# Two helices on a KTSC domain: a design talk

The target is a KTSC domain-containing protein from Alteribacter.

Target sequence: MLNQPVKQTYYKVHKVTNSIEQKTVEHERTLTMDQNEIQTAHRSFKFKDVFDISYRPLQEEEGLLYLHTSKGVYSYMVKDDPAPFIDAFKKLDRQES

Starting binder: DEDLKKVDGQFRGLLEVIREELVVFRASRKGLRETYRTFSRVLRRMKRRYRKNPKARRRIRRRRRRLKSVMSRALLENFGEYLLNQ

Predicted complex (target, then binder):
């Protein structure tokens, strides 16, 4: 059981185009997890509806965190090591019966 | 059926992860094996969640066979080593 929500910073990337050039903009956002839900900036998943959380490293400081849910797979670009977040998920998943 | 939609959506997502691993990331053997382990965990939990829904169970079984086929072909084509011994 977690006494406080566990957080993972992720980044949303989009391109902004003007008449001269394209720019890439990153917005910093947070995944938050407790025993009841995993919440993002735009949506919430009941904890029981998340089947697994996995990680694909891309570069030294960058990778993709995947949420495998009953609604499909959602990907989040992360720059911090997600091991604490994933380990917290595994701990909560073992306690749920 | 809402359960069937959720099953189909989850498998669609899993297939997209395979495509990313093969096309975008040009996966190593290790990367593909880790992807397969993740799918095994997800499939186990899906089977448990829908165990009392016969239509969902049949759909999961059918889609799992296709997923295994896709993963087996990907490993054979990229590394040439395991499909014939499954």
């Amino acid at each position: 059981m977690l006494n406080q929500p566990v957080k993972q910073t992720y980044y949303k990337v989009h391109k902004v185009t003007n008449s001269i050039e394209q720019k890439t903009v990153e917005h910093e956002r947070t995944l938050t997890m407790d025993q009841n839900e995993i919440q993002t900036a735009h949506r919430s998943f009941k904890f029981k509806d998340v089947f697994d959380i996995s990680y694909r490293p891309l570069q030294e400081e960058e990778g993709l965190l995947y949420l495998h849910t009953s609604k499909g797979v959602y990907s989040y670009m992360v720059k911090d090591d997600p091991a604490p977040f994933i380990d917290a998920f595994k701990k909560l998943d073992r306690q749920e019966s | 059926d809402e359960d069937l939609k959720k099953v189909d959506g989850q498998f669609r997502g899993l297939l997209e992860v395979i495509r990313e691993e093969l096309v975008v990331f040009r996966a190593s053997r290790k990367g593909l094996r880790e992807t397969y382990r993740t799918f095994s965990r997800v499939l186990r939990r899906m089977k448990r969640r829908y165990r009392k829904n016969p239509k969902a169970r049949r759909r999961i079984r059918r889609r799992r066979r296709r997923l295994k086929s896709v993963m087996s072909r990907a490993l054979l084509e990229n590394f040439g080593e395991y499909l014939l011994n499954q």

Every structure and every binding outcome in this talk was computed; none was measured.

## Two helices across the sheet

Trial 1 made three mutations in the starting design, our first incumbent: F25L on helix 1, and R41A and R49E on helix 2. It came out far behind in the prediction, so the starting design stayed. Phe25 had lain against the target's Arg56, Leu58 and Leu64, while Arg41 and Arg49 had formed salt bridges with its Asp52 and Asp49. The variant had no reliable modelled pose, so its new contacts are unknown. A likely factor is charge: Ala41 has none, and Glu49 would face Asp49 with the same sign.

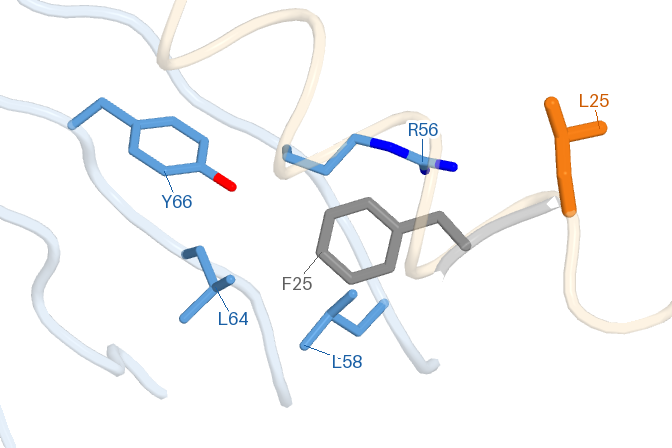
F25L in trial 1, old side chain gray and new one orange, laid onto the earlier design's pose, with the target's Arg56, Leu58, Leu64 and Tyr66 in blue. Dashes in these pictures mark polar contacts in a single prediction; a bond that most other predictions lack is treated as absent in the text.

Trial 2 made two mutations on helix 2, T35I and V42I. It came out ahead in the prediction and became the incumbent. Residue 35 had no steady contact with the target before or after. Val42 had rested on the target's Phe51 and His68; Ile42 kept both and added Asp52. Isoleucine is the larger side chain and probably covered more surface, though T35I came along with it. Nearby, the binder's Arg45 gained hydrogen bonds to the backbone of the target's Phe47 and Val50.

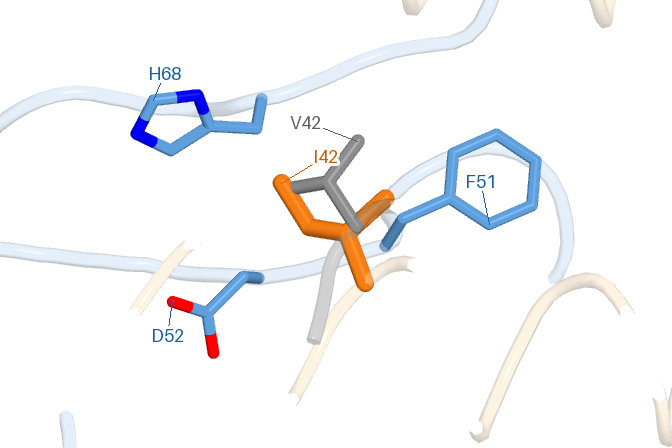
V42I in trial 2, with the target's Phe51, Asp52 and His68.

## Helix 1 beside the Thr69–Val73 stretch

Trial 3 made G9M, R12E and E21Q, all on helix 1. It came out far behind in the prediction, and the incumbent held. Gly9 had only grazed the target from Thr69 to Gly72, Arg12 had hydrogen-bonded to the backbone of Lys71, and Glu21 had paired with Arg56. No dependable pose came back. Charge offers a plausible reason: Glu12 reversed it near a lysine, and Gln21 removed the partner of Arg56.

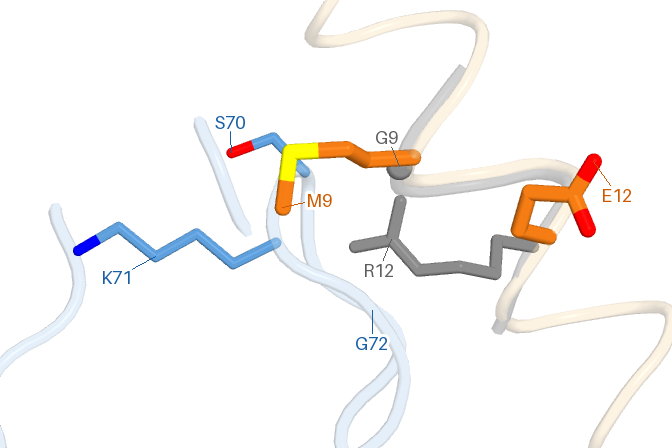
G9M and R12E in trial 3, laid onto the earlier design's pose, with the target's Ser70, Lys71 and Gly72.

Trial 4 made G9R, G13A and E20A, again along helix 1. It too came out far behind in the prediction, and the incumbent stayed. Both glycines had made only light contact with the target's loop and strand, and Glu20 had hydrogen-bonded to Tyr66. Alanine cannot make that side-chain hydrogen bond, which may have contributed. With three mutations at once and no trustworthy pose, the blame cannot be divided.

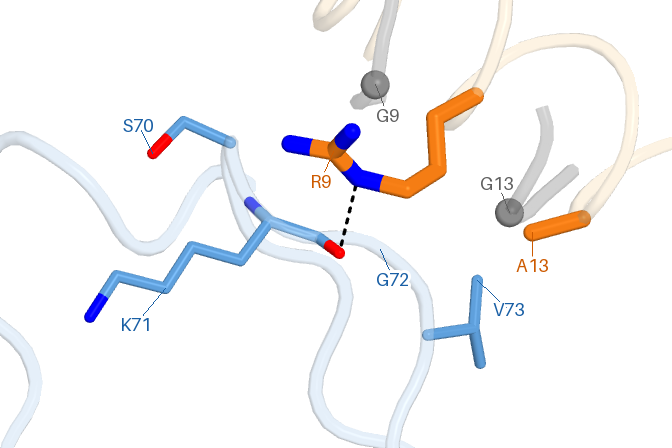
G9R and G13A in trial 4, with the target's Ser70, Lys71, Gly72 and Val73.

Trial 5 made K5A and G13R on helix 1. It came out level in the prediction, so the incumbent was kept. Lys5 had brushed Ser70, and Ala5 touched nothing steadily. Arg13, by contrast, reached the target's Gly72 and Tyr74 and hydrogen-bonded to the backbone of Val73. The binder also sat in a different pose, so those new contacts may have been offset by changes elsewhere.

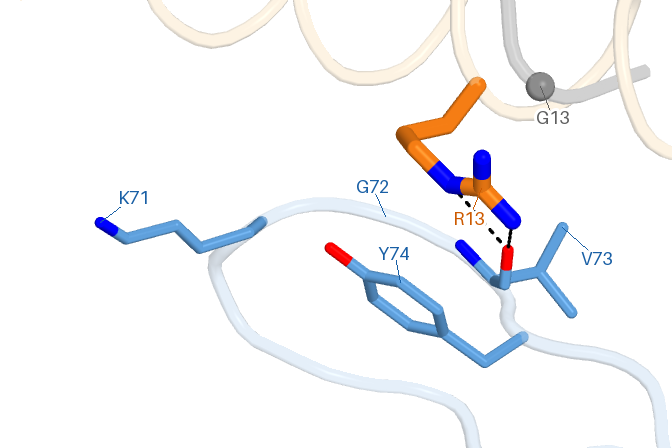
G13R in trial 5, the old binder laid onto the new pose, with the target's Lys71, Gly72, Val73 and Tyr74.

## The acidic patch and its neighbors

Trial 6 made R45L and R49S on helix 2. It came out far behind in the prediction, and the incumbent held. Arg45 had formed salt bridges with the target's Asp93 and Glu96 besides its backbone hydrogen bonds, and Arg49 had paired with Asp49 despite having Lys48 close by. Neither leucine nor serine carries a charge, so the acids probably lost their partners. The model gave no firm placement for the variant.

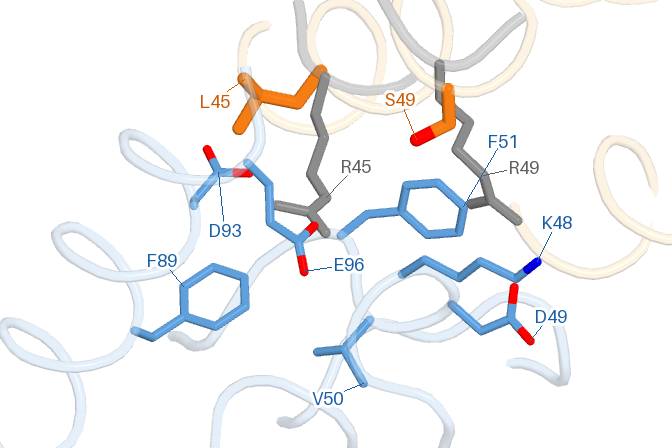
R45L and R49S in trial 6, laid onto the earlier design's pose, with the target's Lys48, Asp49, Val50, Phe51, Phe89, Asp93 and Glu96.

Trial 7 made G9R and Q10N on helix 1, and R26G in the loop after it. It came out behind in the prediction, though not by a wide margin, and the incumbent stayed. Arg9 hydrogen-bonded to the backbone of the target's Ser70. Asn10 kept Phe51 and the backbone of Thr69 but let go of His68, perhaps because asparagine is shorter than glutamine. Residue 26 had no steady contact either way. The pose shifted as well, and Lys6 lost its salt bridge with Asp49.

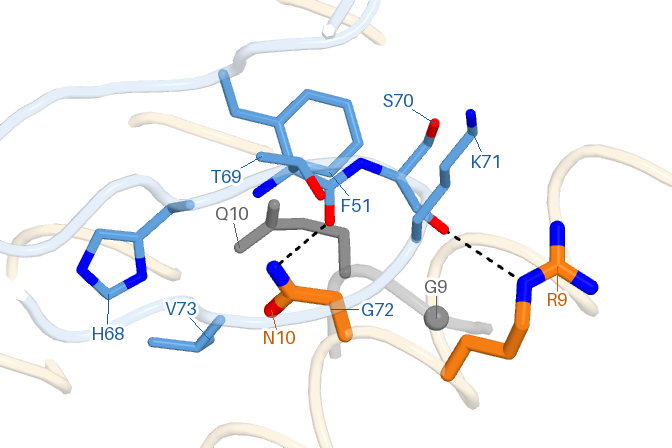
Q10N and G9R in trial 7, with the target's Phe51, His68, Thr69, Ser70, Lys71, Gly72 and Val73.

Trial 8 made E21W on helix 1 and R49N on helix 2. It came out far behind in the prediction, and the incumbent was unchanged. Glu21 had paired with the target's Arg56, and Arg49 with Asp49. Tryptophan and asparagine are both uncharged, so two salt bridges were probably given up together. No confident placement showed what replaced them.

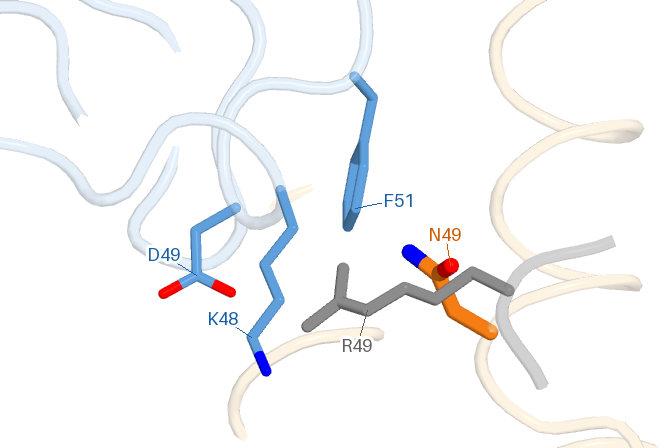
R49N in trial 8, with the target's Lys48, Asp49 and Phe51.

Trial 9 made K6R on helix 1 and R49Y on helix 2. It came out far behind in the prediction, and the incumbent held. Both old side chains had formed salt bridges with the target's Asp49, and Lys6 also lay against Ser70. Tyr49 lacks the positive charge, a likely handicap. Arg6 keeps it, so charge does not explain any harm from that mutation, and the pose was too uncertain to help.

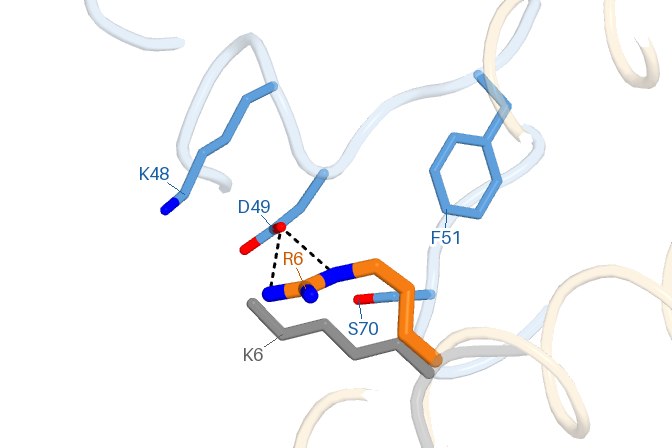
K6R in trial 9, with the target's Lys48, Asp49, Phe51 and Ser70.

## Helix 2 over Asp52, Tyr66 and His68

Trial 10 made T38L and I42T, one turn apart on helix 2. It came out ahead in the prediction and became the incumbent. Thr38 had touched the target's Asp52 and His68; Leu38 lay against Ser54 and Tyr66 instead. Thr42 gave up Phe51 but hydrogen-bonded to Asp52 and stayed on His68. The new pair seems better matched, a greasy side chain by the tyrosine ring and a polar one by the acid. The pose shifted too: Ile35 now met Arg56, while Glu20 lost its hydrogen bond to Tyr66.

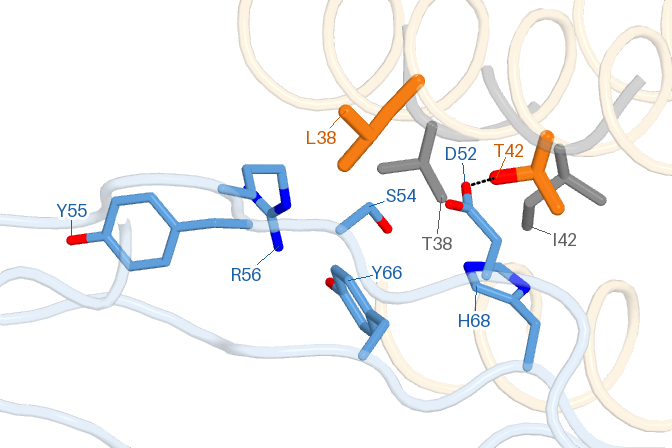
I42T and T38L in trial 10, the old binder laid onto the new pose, with the target's Asp52, Ser54, Tyr55, Arg56, Tyr66 and His68.

Trial 11 made F39I, R48H and Y50H on helix 2. It came out far behind in the prediction, and the incumbent stayed. Phe39 had rested on the target's Tyr66 and His68, and Tyr50 on Phe51, while Arg48 had only skimmed Asp93. Isoleucine has no aromatic ring to set against Tyr66 and His68, which may have hurt. The three mutations cannot be separated, and no reliable pose emerged.

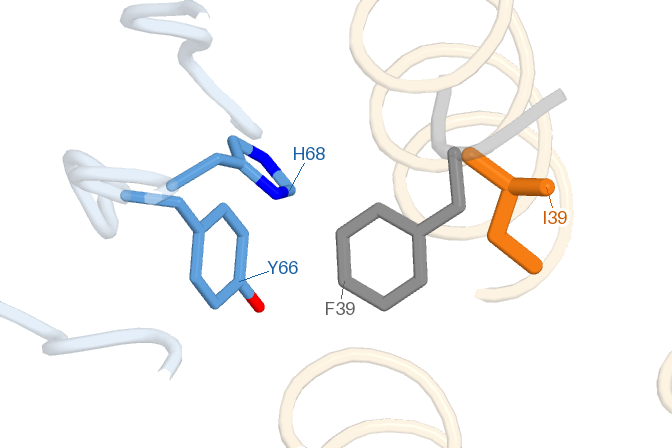
F39I in trial 11, laid onto the earlier design's pose, with the target's Tyr66 and His68.

Trial 12 made K6R and Q10M on helix 1, with L38V on helix 2. It came out far behind in the prediction, and the incumbent held. Lys6 had paired with the target's Asp49, Gln10 had hydrogen-bonded to His68, and Leu38 had covered Ser54 and Tyr66. Methionine cannot replace glutamine's hydrogen bond, and that is one plausible cost. The model offered no settled pose to check it against.

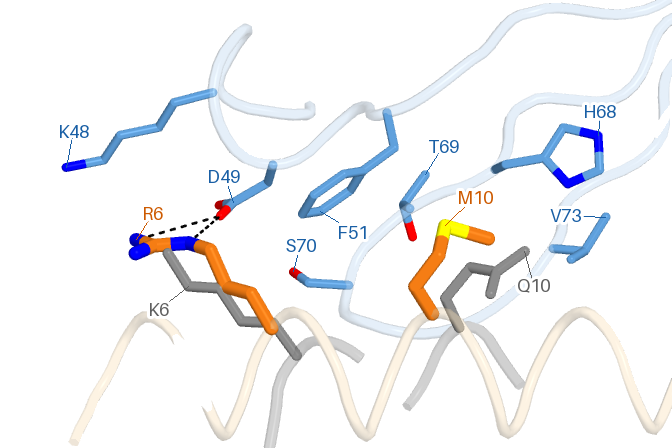
K6R and Q10M in trial 12, with the target's Lys48, Asp49, Phe51, His68, Thr69, Ser70 and Val73.

Trial 13 made G13S on helix 1 and L38K on helix 2. It came out far behind in the prediction, leaving the incumbent in place. Gly13 had lightly met the target's Gly72 and Val73, and Leu38 had sat on Ser54 and Tyr66. A charged lysine probably suits that spot less well than a greasy leucine. Ser13 may also have mattered, and the pose was unreliable.

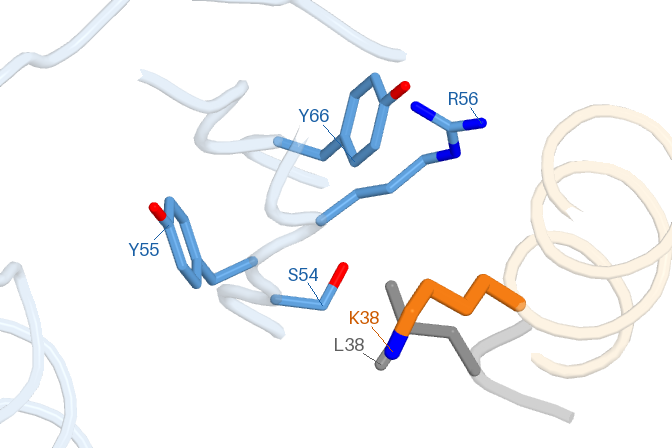
L38K in trial 13, with the target's Ser54, Tyr55, Arg56 and Tyr66.

## Both helices around Phe51

Trial 14 made K6A on helix 1 and R49Q on helix 2. It came out far behind in the prediction, and the incumbent stayed. Lys6 had paired with the target's Asp49; Arg49 had paired with Asp93, lain on Phe51 and hydrogen-bonded to the backbone of Lys48 and Val50. Ala6 and Gln49 made no steady contact at all. Removing two positive charges beside acids probably weakened the hold. The pose shifted, and Thr42 lost Asp52.

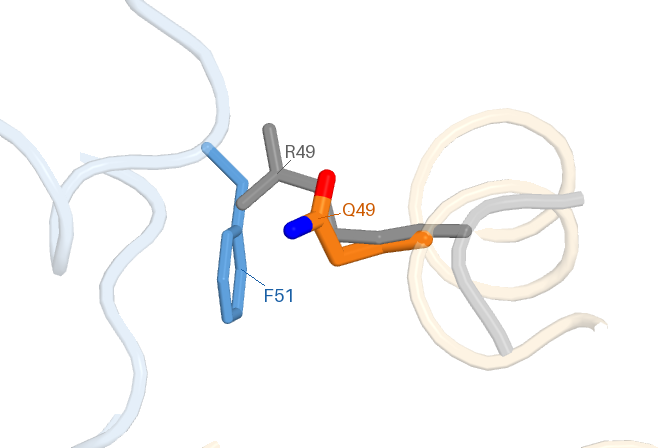
R49Q in trial 14, the old binder laid onto the new pose, with the target's Phe51.

Trial 15 made G9R on helix 1, R33K on helix 2 and Y82S in a loop. It came out level in the prediction, so none of the three was carried forward. Arg9 hydrogen-bonded to the backbone of the target's Ser70 and lay along Lys71. Like charges there may have limited its value. Residues 33 and 82 had no steady contact before or after, and Arg49 lost its touch on Phe51.

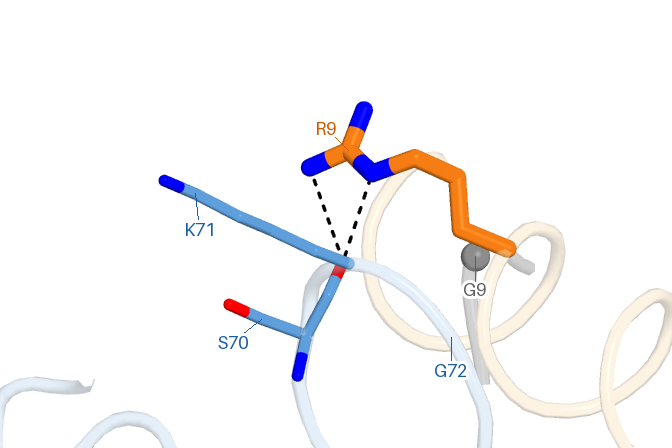
G9R in trial 15, with the target's Ser70, Lys71 and Gly72.

Trial 16 made Q10N and L14M on helix 1, and K30E on helix 2. It came out ahead in the prediction and became the incumbent. Asn10 kept the target's Phe51 and the hydrogen bond to His68, and added one to the backbone of Thr69. Leu14 had merely grazed Val73, whereas Met14 lay on His68, perhaps helped by its longer, more flexible chain. Residue 30 touched nothing steadily, but the neighboring Glu34 now met Arg56.

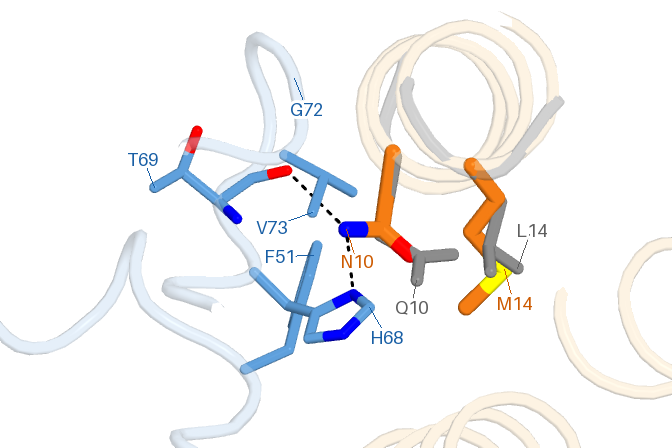
Q10N and L14M in trial 16, with the target's Phe51, His68, Thr69, Gly72 and Val73.

Trial 17 made I35F and R45M on helix 2. It came out far behind in the prediction, and the incumbent remained. Ile35 had rested on the target's Arg56, and Arg45 had formed salt bridges with Asp52 and Asp93. Met45 has no charge to offer those acids, a probable loss. Whether Phe35 also hurt cannot be told, since no dependable pose was found.

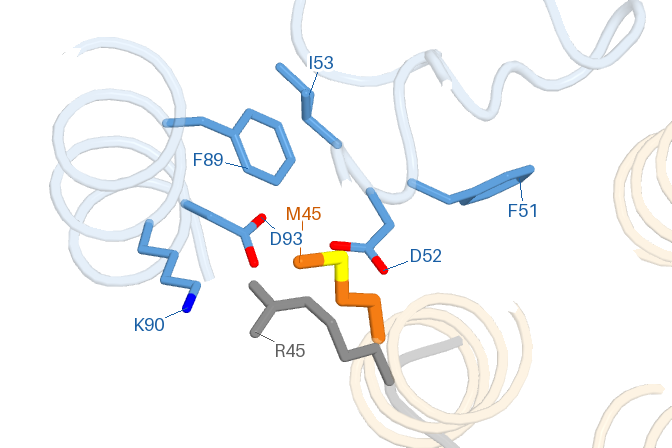
R45M in trial 17, laid onto the earlier design's pose, with the target's Phe51, Asp52, Ile53, Phe89, Lys90 and Asp93.

The overall best was therefore the design from trial 16, which came out far ahead of the starting design in the prediction.

Final binder: DEDLKKVDGNFRGMLEVIREELVVFRASREGLREIYRLFSRTLRRMKRRYRKNPKARRRIRRRRRRLKSVMSRALLENFGEYLLNQ

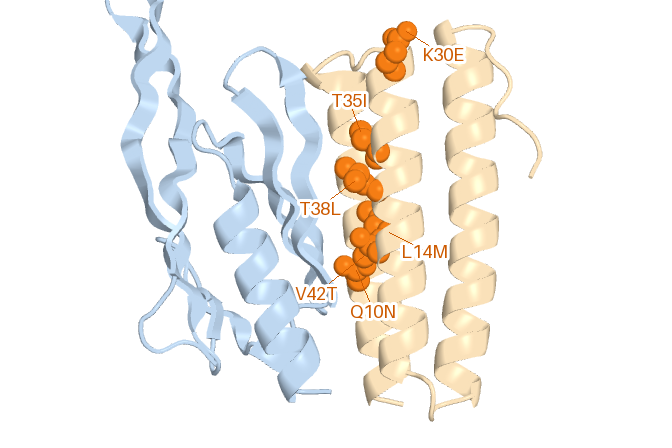
The whole final complex, target pale blue and binder pale orange, with the side chains that differ from the start as orange spheres.

## What this target wants from a binder

The predictions favor positive charge on helix 2 facing the target's Asp49, Asp52 and Asp93. Every uncharged or acidic replacement at Arg45 or Arg49 came out far behind, though always alongside another mutation. Lys6 looks worth keeping too, but even arginine there sat in losing combinations, for reasons the contacts leave open. Glu21, the partner of Arg56, also appeared only in losing sets when replaced.

Between those charges, the predictions favor a greasy leucine at 38 by Tyr66, an aromatic at 39 over Tyr66 and His68, and a small polar threonine at 42 by Asp52. Isoleucine at 42 also served well before Leu38 arrived, so the best choice there may depend on its neighbor. On helix 1, asparagine at 10 and methionine at 14 suited Phe51 and His68 in the final setting, yet asparagine at 10 had been in a losing set earlier. Context matters.

Glycines 9 and 13 are less clear: arginine at either could come out level, but no replacement came out ahead. The plainest things to avoid are losing positive charge beside the acids and putting a charge at 38 beside Tyr66.